# Design review of a minibinder against a cyanovirin-N domain

The site on the cyanovirin-N domain-containing protein from Favolaschia claudopus posed a problem of mixed chemistry. It consisted mostly of β-strands, where hydrophobic side chains lay among charged residues, a histidine and exposed backbone groups. Covering such a surface shields its nonpolar parts from water, but can also deprive polar groups of their hydrogen-bond partners.

Target sequence: MHFFQTLTSFILASTCIGAAHALAVPDNNNALALRSPGELEARSNAAATCTLWTLIPNTANLRASCDTVDHKPHLTEIPISNCVANRNGGLACQKNGGAGGSCVFYDIKFGSTFFAISAHCKDDKGEIVTTVNFDMNQCFSNENGNLTC

Starting sequence of the 65-residue helical binder: MEEPNLSEKLLREQGLTDDEIFEFFQFMGAKGKLPRINSLRSFSSREERKAFLREAVAEWRRAKA

Predicted starting complex, target first:
Amino acid sequence: MHFFQTLTSFILASTCIGAAHALAVPDNNNALALRSPGELEARSNAAATCTLWTLIPNTANLRASCDTVDHKPHLTEIPISNCVANRNGGLACQKNGGAGGSCVFYDIKFGSTFFAISAHCKDDKGEIVTTVNFDMNQCFSNENGNLTC
Amino acid sequence: MEEPNLSEKLLREQGLTDDEIFEFFQFMGAKGKLPRINSLRSFSSREERKAFLREAVAEWRRAKA
């Protein structure tokens, strides 16, 4: 008695099509030259184009699904320390801020316009300061599907 | 405004120092249990929370040994 099995093979097209570095055609509109660039510093707004935020267990790493410029979801991961500092027990946005060394993060929350996290951090005296629902959206941006600051 | 963290208070009442509480929070964070112990509504009573924390501290101390 022989069973033949039909394999429905989906060939995974796991080859990245998007390795092409498109030469950016310079915008013939020089709009940013007219403004104070520091005052036009946009808040990082990763929540607008990223979702499914996860705090990875045993780490201080964020994971999310972020849209590429081609509107495709891209799984990305970044240490919180790359973008957040502990300033005397309080959280602040700072590139390479290193908050993961002195904070324990928990309780990530997110929606279409925000993502936030809570933490227990040591202050300069070694005492615990607890922050609830720190606005992470001001610290992270999405750069073509990759979390950055 | 911000409410006092009840679990943090109970841990201090057990005699844990801030250094010990922080290390305990790291331990519980690695187990994914910080949301539960930090939420006001995760336990049906103060005594249930206190009993849970006492056992979790004992587990943490055993893991350190």
């Amino acid at each position: 008695m022989h069973f033949f099995q039909t394999l429905t093979s989906f060939i995974l097209a796991s080859t990245c099509i998007g390795a092409a570095h498109a030469l950016a055609v310079p915008d013939n509109n020089n709009a940013l030259a007219l403004r104070s660039p520091g005052e036009l510093e946009a808040r990082s707004n990763a929540a607008a184009t990223c979702t499914l935020w996860t705090l990875i267990p045993n780490t201080a790493n964020l994971r999310a699904s972020c849209d590429t410029v081609d509107h495709k979801p891209h799984l990305t991961e970044i240490p919180i320390s790359n973008c957040v500092a502990n300033r005397n027990g309080g959280l602040a946005c700072q590139k390479n801020g290193g908050a993961g060394g002195s904070c324990v993060f928990y309780d990530i929350k997110f929606g279409s316009t925000f993502f936030a996290i809570s933490a227990h951090c040591k202050d300069d005296k070694g005492e615990i300061v607890t922050t609830v629902n720190f606005d992470m959206n001001q610290c992270f941006s999405n750069e073509n599907g990759n979390l950055t600051c | 405004m911000e409410e006092p963290n009840l679990s943090e208070k109970l841990l201090r009442e057990q005699g844990l120092t801030d250094d010990e509480i922080f290390e305990f929070f790291q331990f519980m964070g690695a187990k994914g249990k910080l949301p539960r112990i930090n939420s006001l509504r995760s336990f049906s009573s103060r005594e249930e929370r206190k009993a849970f924390l006492r056992e979790a501290v004992a587990e943490w101390r055993r893991a350190k040994a």

All structures and binding effects here were computed rather than measured, and they may be mistaken. Each mutant was made from the working design, meaning the best design up to that point, and compared with it.

1. P35S, in the binder's third helix, was predicted to stabilize the complex. Proline had only grazed target D107, whereas serine rested against it and hydrogen-bonded to its backbone. Proline cannot donate a hydrogen bond, so the added polar contact plausibly explained the gain. The edit entered the working design.

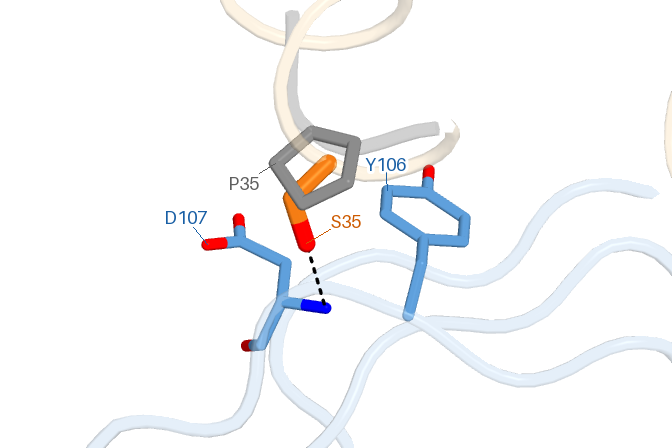
P35S beside target Y106 and D107, with the old side chain in gray, the new one in orange and target residues in blue. Each close-up shows one of several predicted models, with close polar atoms joined by dashes; only those that persist from model to model count as bonds in the text.

2. With N38A, further along the third helix, predicted binding was weaker. Alanine still lay against target Y106 but lacked the amide with which asparagine had hydrogen-bonded to target H120. That bond appeared to matter at this stage, and N38 stayed.

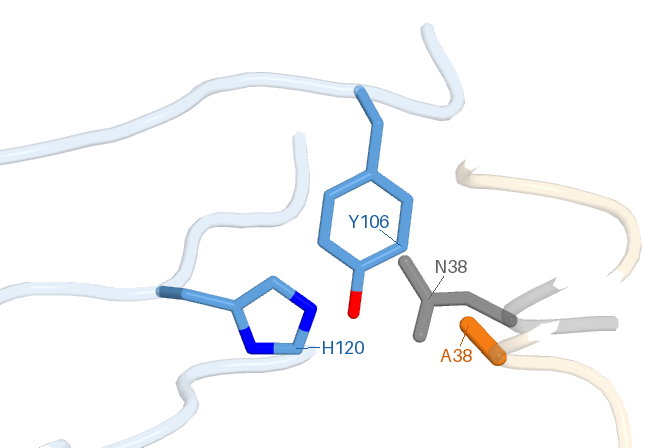
N38A with target Y106 and H120.

3. D19R and I21V in the second helix, together with S35T, were predicted to be strongly deleterious, and the binder could not be placed reliably. Binder D19 had formed a salt bridge with target K122, I21 had touched target I128, and S35 had bonded to target D107. Arginine facing lysine suggested charge repulsion, but the edits were not tested separately. None was kept.

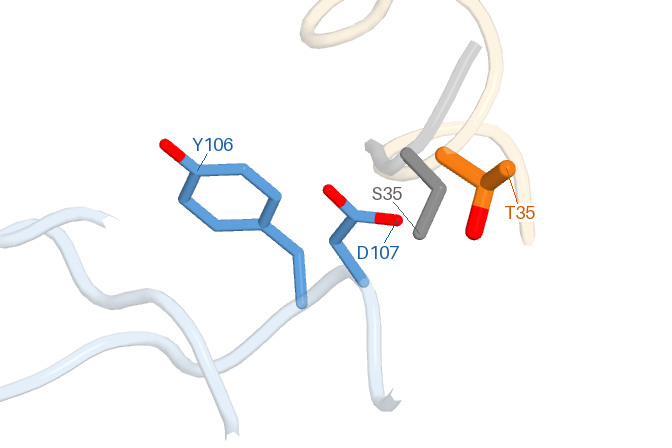
S35T laid onto the earlier design's pose, near target Y106 and D107.

4. The modelled interaction got weaker with L34V in the third helix. Leucine had spanned target V104, Y106 and H120, while the shorter valine reached only Y106. Binder F25 picked up a contact with V104, apparently too little to offset the lost reach, and leucine remained.

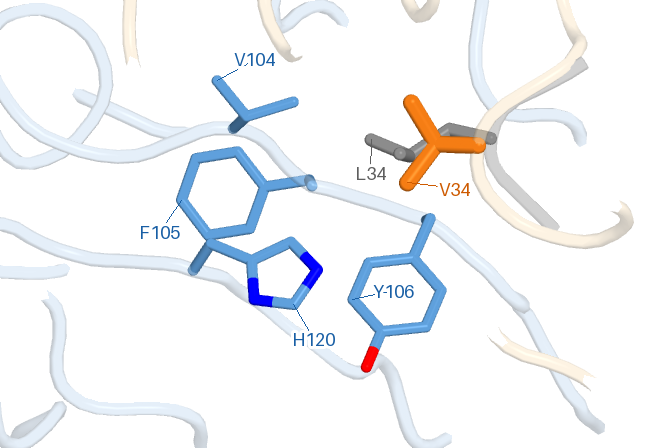
L34V among target V104, F105, Y106 and H120.

5. N38Y was predicted to destabilize the complex greatly and was discarded. Asparagine had fitted against target Y106 while bonding to target H120, but tyrosine yielded no dependable bound arrangement. Taken with the alanine result, this suggested that the position suited a compact polar side chain.

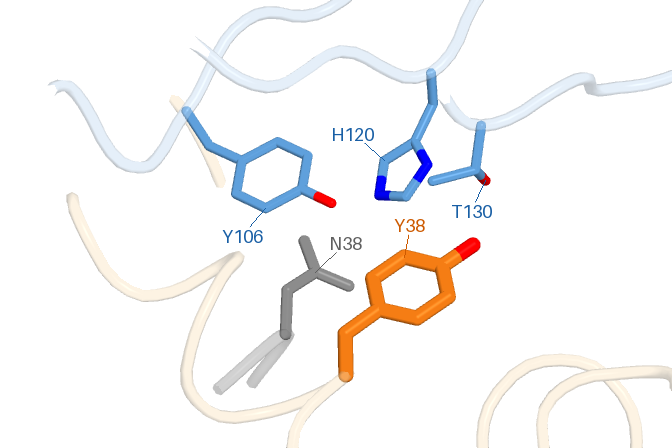
N38Y near target Y106, H120 and T130.

6. D18N, in the second helix, was predicted to be neutral. Aspartate had lain against target E127 and I128 and bonded to the I128 backbone. Asparagine only brushed these residues and G126, and the bond from binder E8 to target T130 also disappeared. The thinner contacts did not explain the unchanged outcome. The working design retained D18.

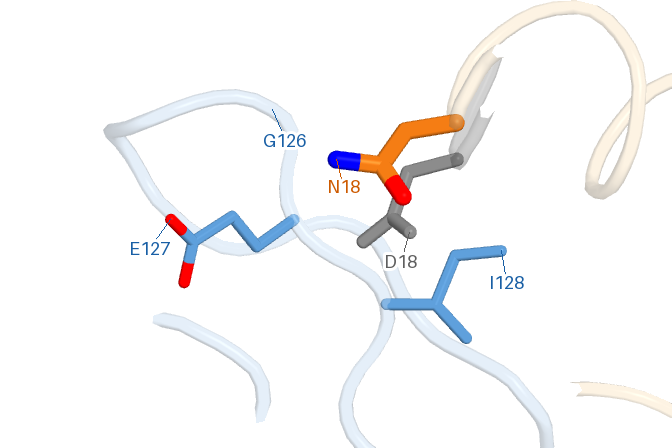
D18N alongside target G126, E127 and I128.

7. Pairing F22I in the second helix with the reversion S35P made predicted binding much weaker, with no trustworthy placement of the binder. F22 had covered target S102, C103, V104, C121, K122 and I128, and S35 had bonded to the target's D107 backbone. Because the starting design had docked with proline at 35, losing the aromatic ring was the likelier cause. Both edits were dropped.

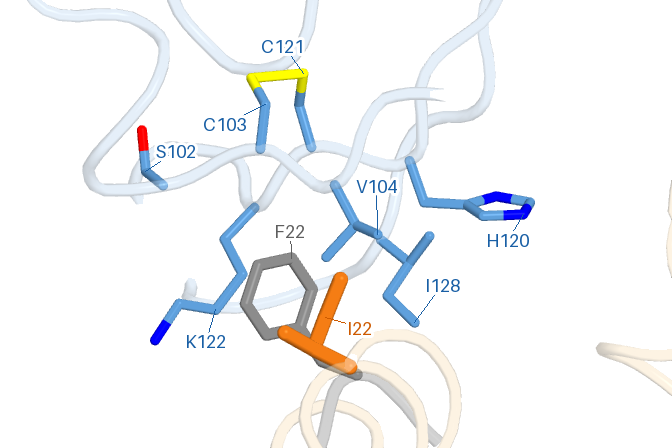
F22I amid target S102, C103, V104, C121, K122 and I128.

8. Combining E8L in the first helix with K33E in the third made the modelled interaction stronger. Position 8 exchanged a hydrogen bond to target T130 for hydrophobic contact with target I128, while binder L34 lost touch with target H120. Neither residue at 33 engaged the target steadily. Better burial of I128 was a reasonable explanation, though a longer-range effect of the charge reversal could not be excluded. Both edits were carried forward.

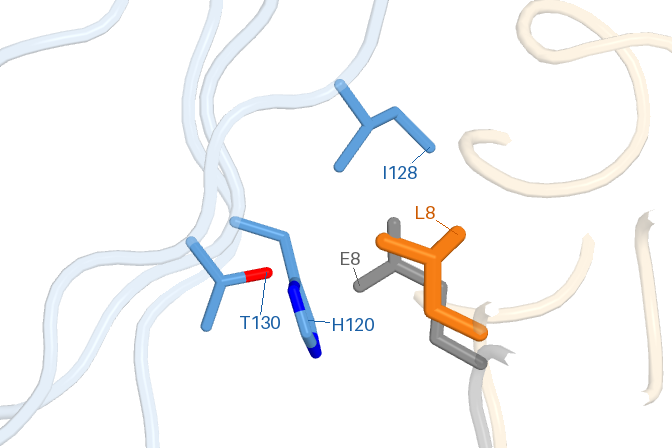
E8L with target H120, I128 and T130.

9. The mutant carrying L8W, D18W and F22K was predicted to bind far more weakly and was set aside. All three original residues had touched target I128, and no reliable complex emerged without them. The tryptophans may have crowded that area, and lysine would have brought a positive charge near target K122, but their separate effects were unknown.

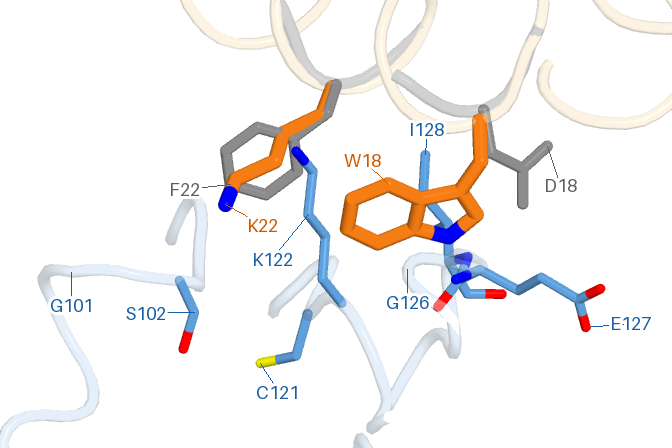
F22K and D18W laid onto the earlier design's pose, near target S102, K122, E127 and I128.

10. L8T with F22I was predicted to be very harmful. Threonine still touched target I128. Isoleucine kept target V104, K122 and I128 and added H120, but no longer reached S102 or C103. Binder F25 also came away from I128, and binder L34 from V104. A branched aliphatic group again seemed a poor substitute for the flat ring, although L8T may have contributed. Neither edit was adopted.

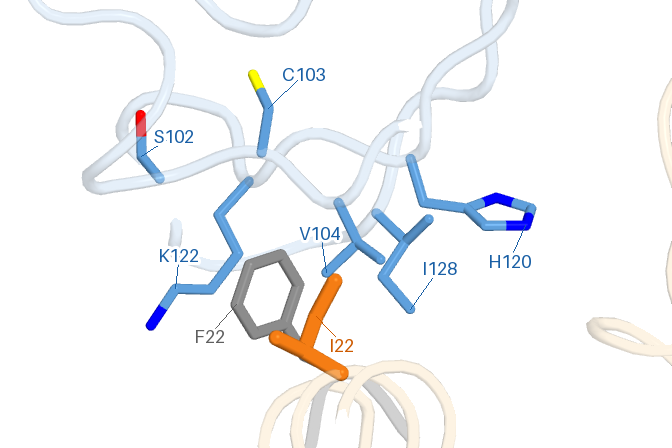
F22I against target S102, C103, V104, H120, K122 and I128.

11. D18E and Q26L in the second helix, together with L34Y, were predicted to be beneficial. Tyrosine kept leucine's contacts with target V104 and Y106, extended to F105 and H120, and hydrogen-bonded to H120 and the V104 backbone. Binder L26 offered V104 a nonpolar neighbor, and E18 preserved the bond to the target's I128 backbone. Near the binder's N-terminus, E3 gained a bond to target T130, and P4 settled against T130 and V132. These gains apparently outweighed losing the hydrogen bonds from binder S35 and N38 and the contact of F25 with I128. All three edits joined the working design.

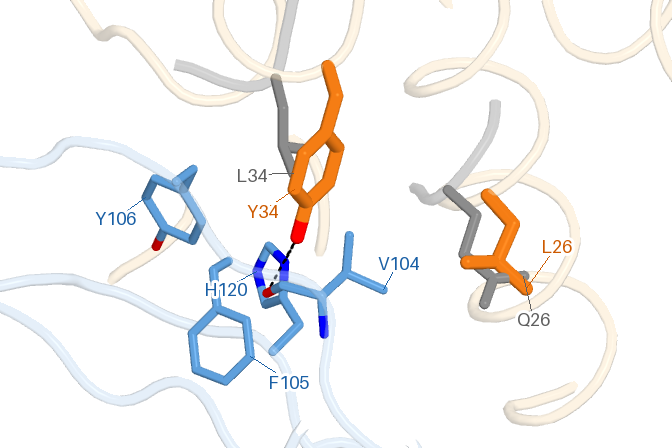
L34Y and Q26L with target V104, F105, Y106 and H120.

12. Predicted binding became far weaker with F22A, and the binder's position was left uncertain. A methyl group could hardly fill the space that phenylalanine had occupied across target S102, C103, V104, K122 and I128. This single edit gave the clearest evidence that F22 served as an anchor, and the ring stayed.

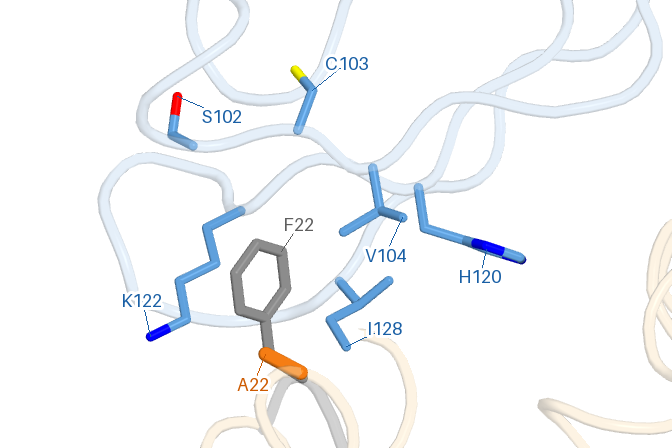
F22A amid target S102, C103, V104, K122 and I128.

13. I21Y was predicted to destabilize the complex severely and was not kept. Isoleucine had made an aliphatic contact with target I128, whereas the mutant had no well-defined binding mode. Binder L8 and F22 also converged on I128, so there may have been no room for a long, rigid ring.

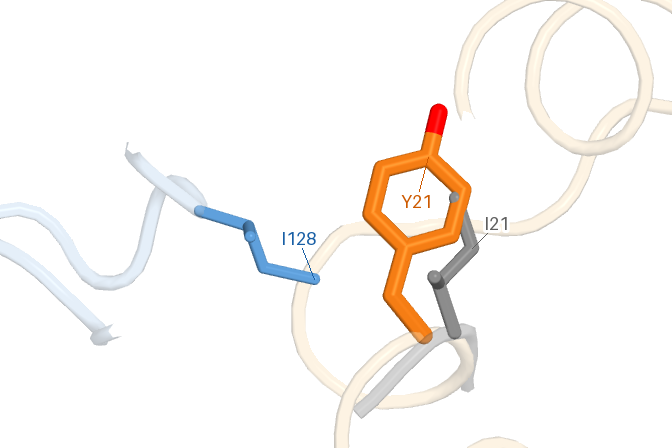
I21Y laid onto the earlier design's pose, beside target I128.

14. With P4L in the N-terminal loop, R12K in the first helix and F25W in the second, the modelled interaction got much weaker. P4 had rested on target T130 and V132, R12 had bonded to the target's I128 backbone, and F25 had leaned on target H120. A looser loop, a shorter hydrogen-bond donor or an oversized ring could each have hurt, and no credible docked structure was available to distinguish them. The working design was unchanged.

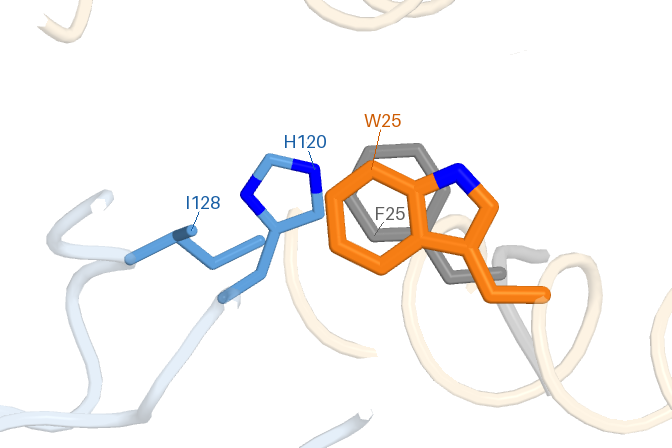
F25W near target H120 and I128.

15. F25T alone was predicted to be highly deleterious, leaving the bound geometry unresolved. The sole target partner of phenylalanine had been H120, so its contacts hardly explained the size of the effect. The ring may also have supported the binder's own helix packing, which a small polar residue would do poorly. F25 was retained.

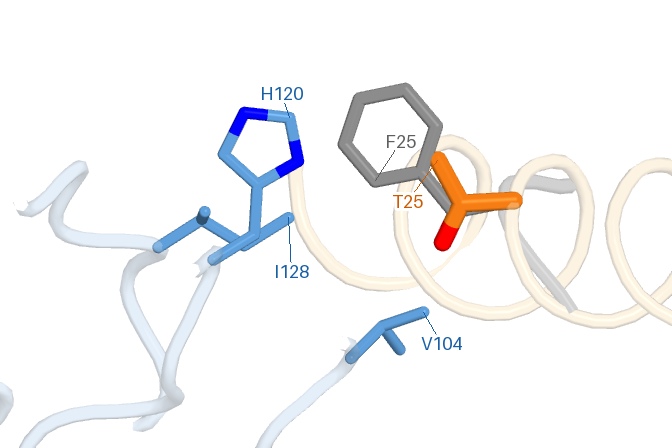
F25T with target V104, H120 and I128.

16. F22Y together with N38A gave weaker predicted binding. Tyrosine added a hydrogen bond to the target's C103 backbone but lost I128, while alanine still touched target Y106. Binder S39 gained a bond to target D107, and binder N5 traded its bond to Y106 for contact with target T130, which E3 and P4 relinquished. Uncovering I128 may have cost more than the new bonds supplied, but N38A had been unfavorable by itself earlier, so the cause remained ambiguous. Neither edit was kept.

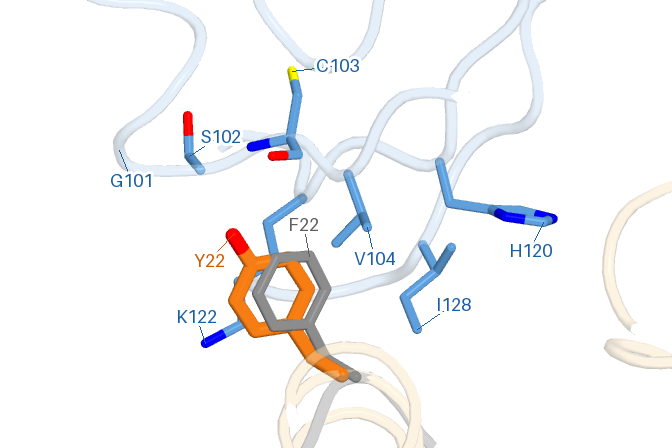
F22Y among target S102, C103, V104, K122 and I128.

17. The reversion Y34L was predicted to be harmful. Leucine retained target V104 and Y106 but gave up F105, H120 and the hydrogen bonds made by tyrosine. Binder N38 regained its bond to H120 and F25 returned to target I128, while contacts from binder E3, P4 and N5 were lost. This mutant isolated tyrosine's contribution, probably a matter of both ring surface and hydroxyl chemistry, and Y34 stayed.

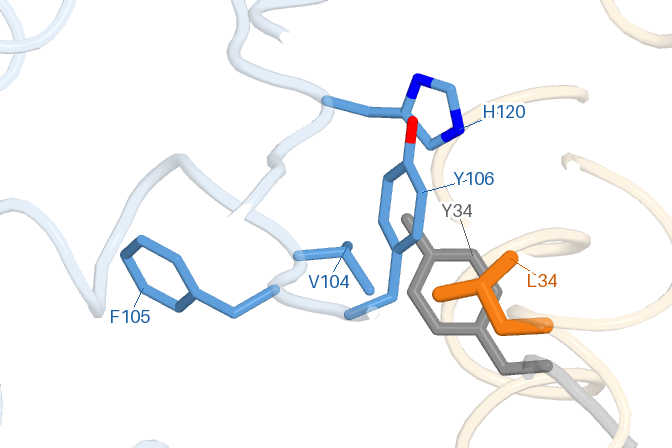
Y34L against target V104, F105, Y106 and H120.

18. R12V, E18F and Y34W together made predicted binding far weaker, with no convincing bound orientation. Valine and phenylalanine side chains could not reproduce the bonds from R12 and E18 to the target's I128 backbone. Tryptophan was bulkier than tyrosine and had no hydroxyl to offer target V104 and H120. Any of these changes could have been responsible, and all were rejected.

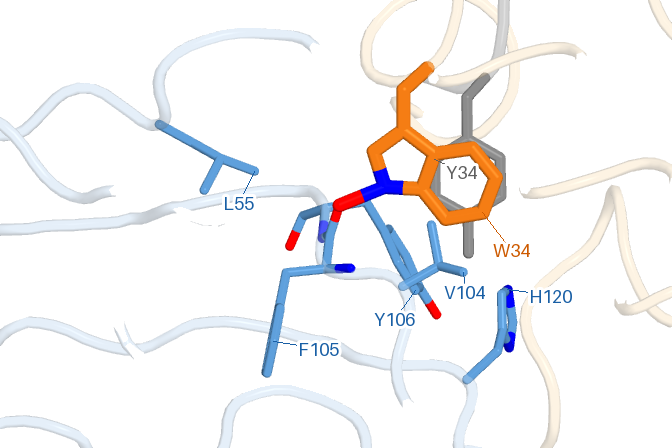
Y34W near target L55, V104, F105, Y106 and H120.

The best design overall was mutant 11, which carried E8L, D18E, Q26L, K33E, L34Y and P35S. Its predicted binding was far stronger than that of the starting design, and its interface was modelled with confidence.

Final sequence: MEEPNLSLKLLREQGLTEDEIFEFFLFMGAKGEYSRINSLRSFSSREERKAFLREAVAEWRRAKA

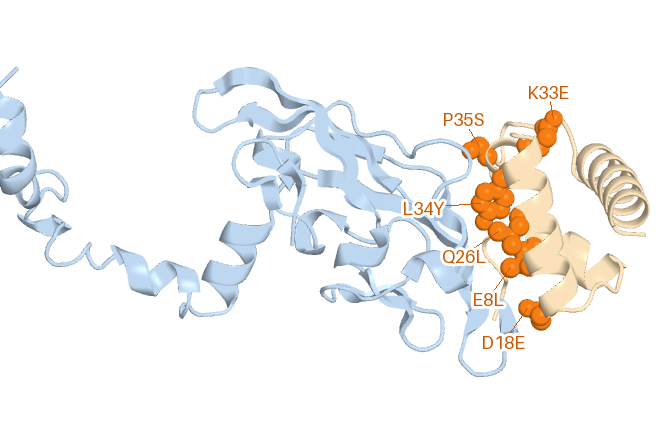
The final complex, with the target in pale blue, the binder in pale orange and side chains that differ from the start as orange spheres.

The predictions favored an aromatic center for this interface. Phenylalanine at binder position 22 bridged the target strands bearing V104 and I128, phenylalanine at 25 lay against target H120, and tyrosine at 34 covered target V104 through Y106 while bonding to H120 and the V104 backbone. Around them, medium-sized aliphatic residues at 8 and 21 shielded I128, and another at 26 met V104, although the leucines at 8 and 26 were never tested alone.

At the rim, the favored design placed hydrogen-bonding side chains at 12 and 18 beside the target's I128 backbone, an acid at 19 opposite target K122, and a compact amide at 38 against target Y106. Its N-terminal loop reached target T130 and V132. Serine at 35 helped when introduced, though its hydrogen bond did not persist. The predictions argued against removing the rings at 22, 25 or 34 and against putting tyrosine at 21 or 38. More tentatively, since the evidence came from combined edits, they also disfavored bulky aromatics at 18 and positive charges facing target K122.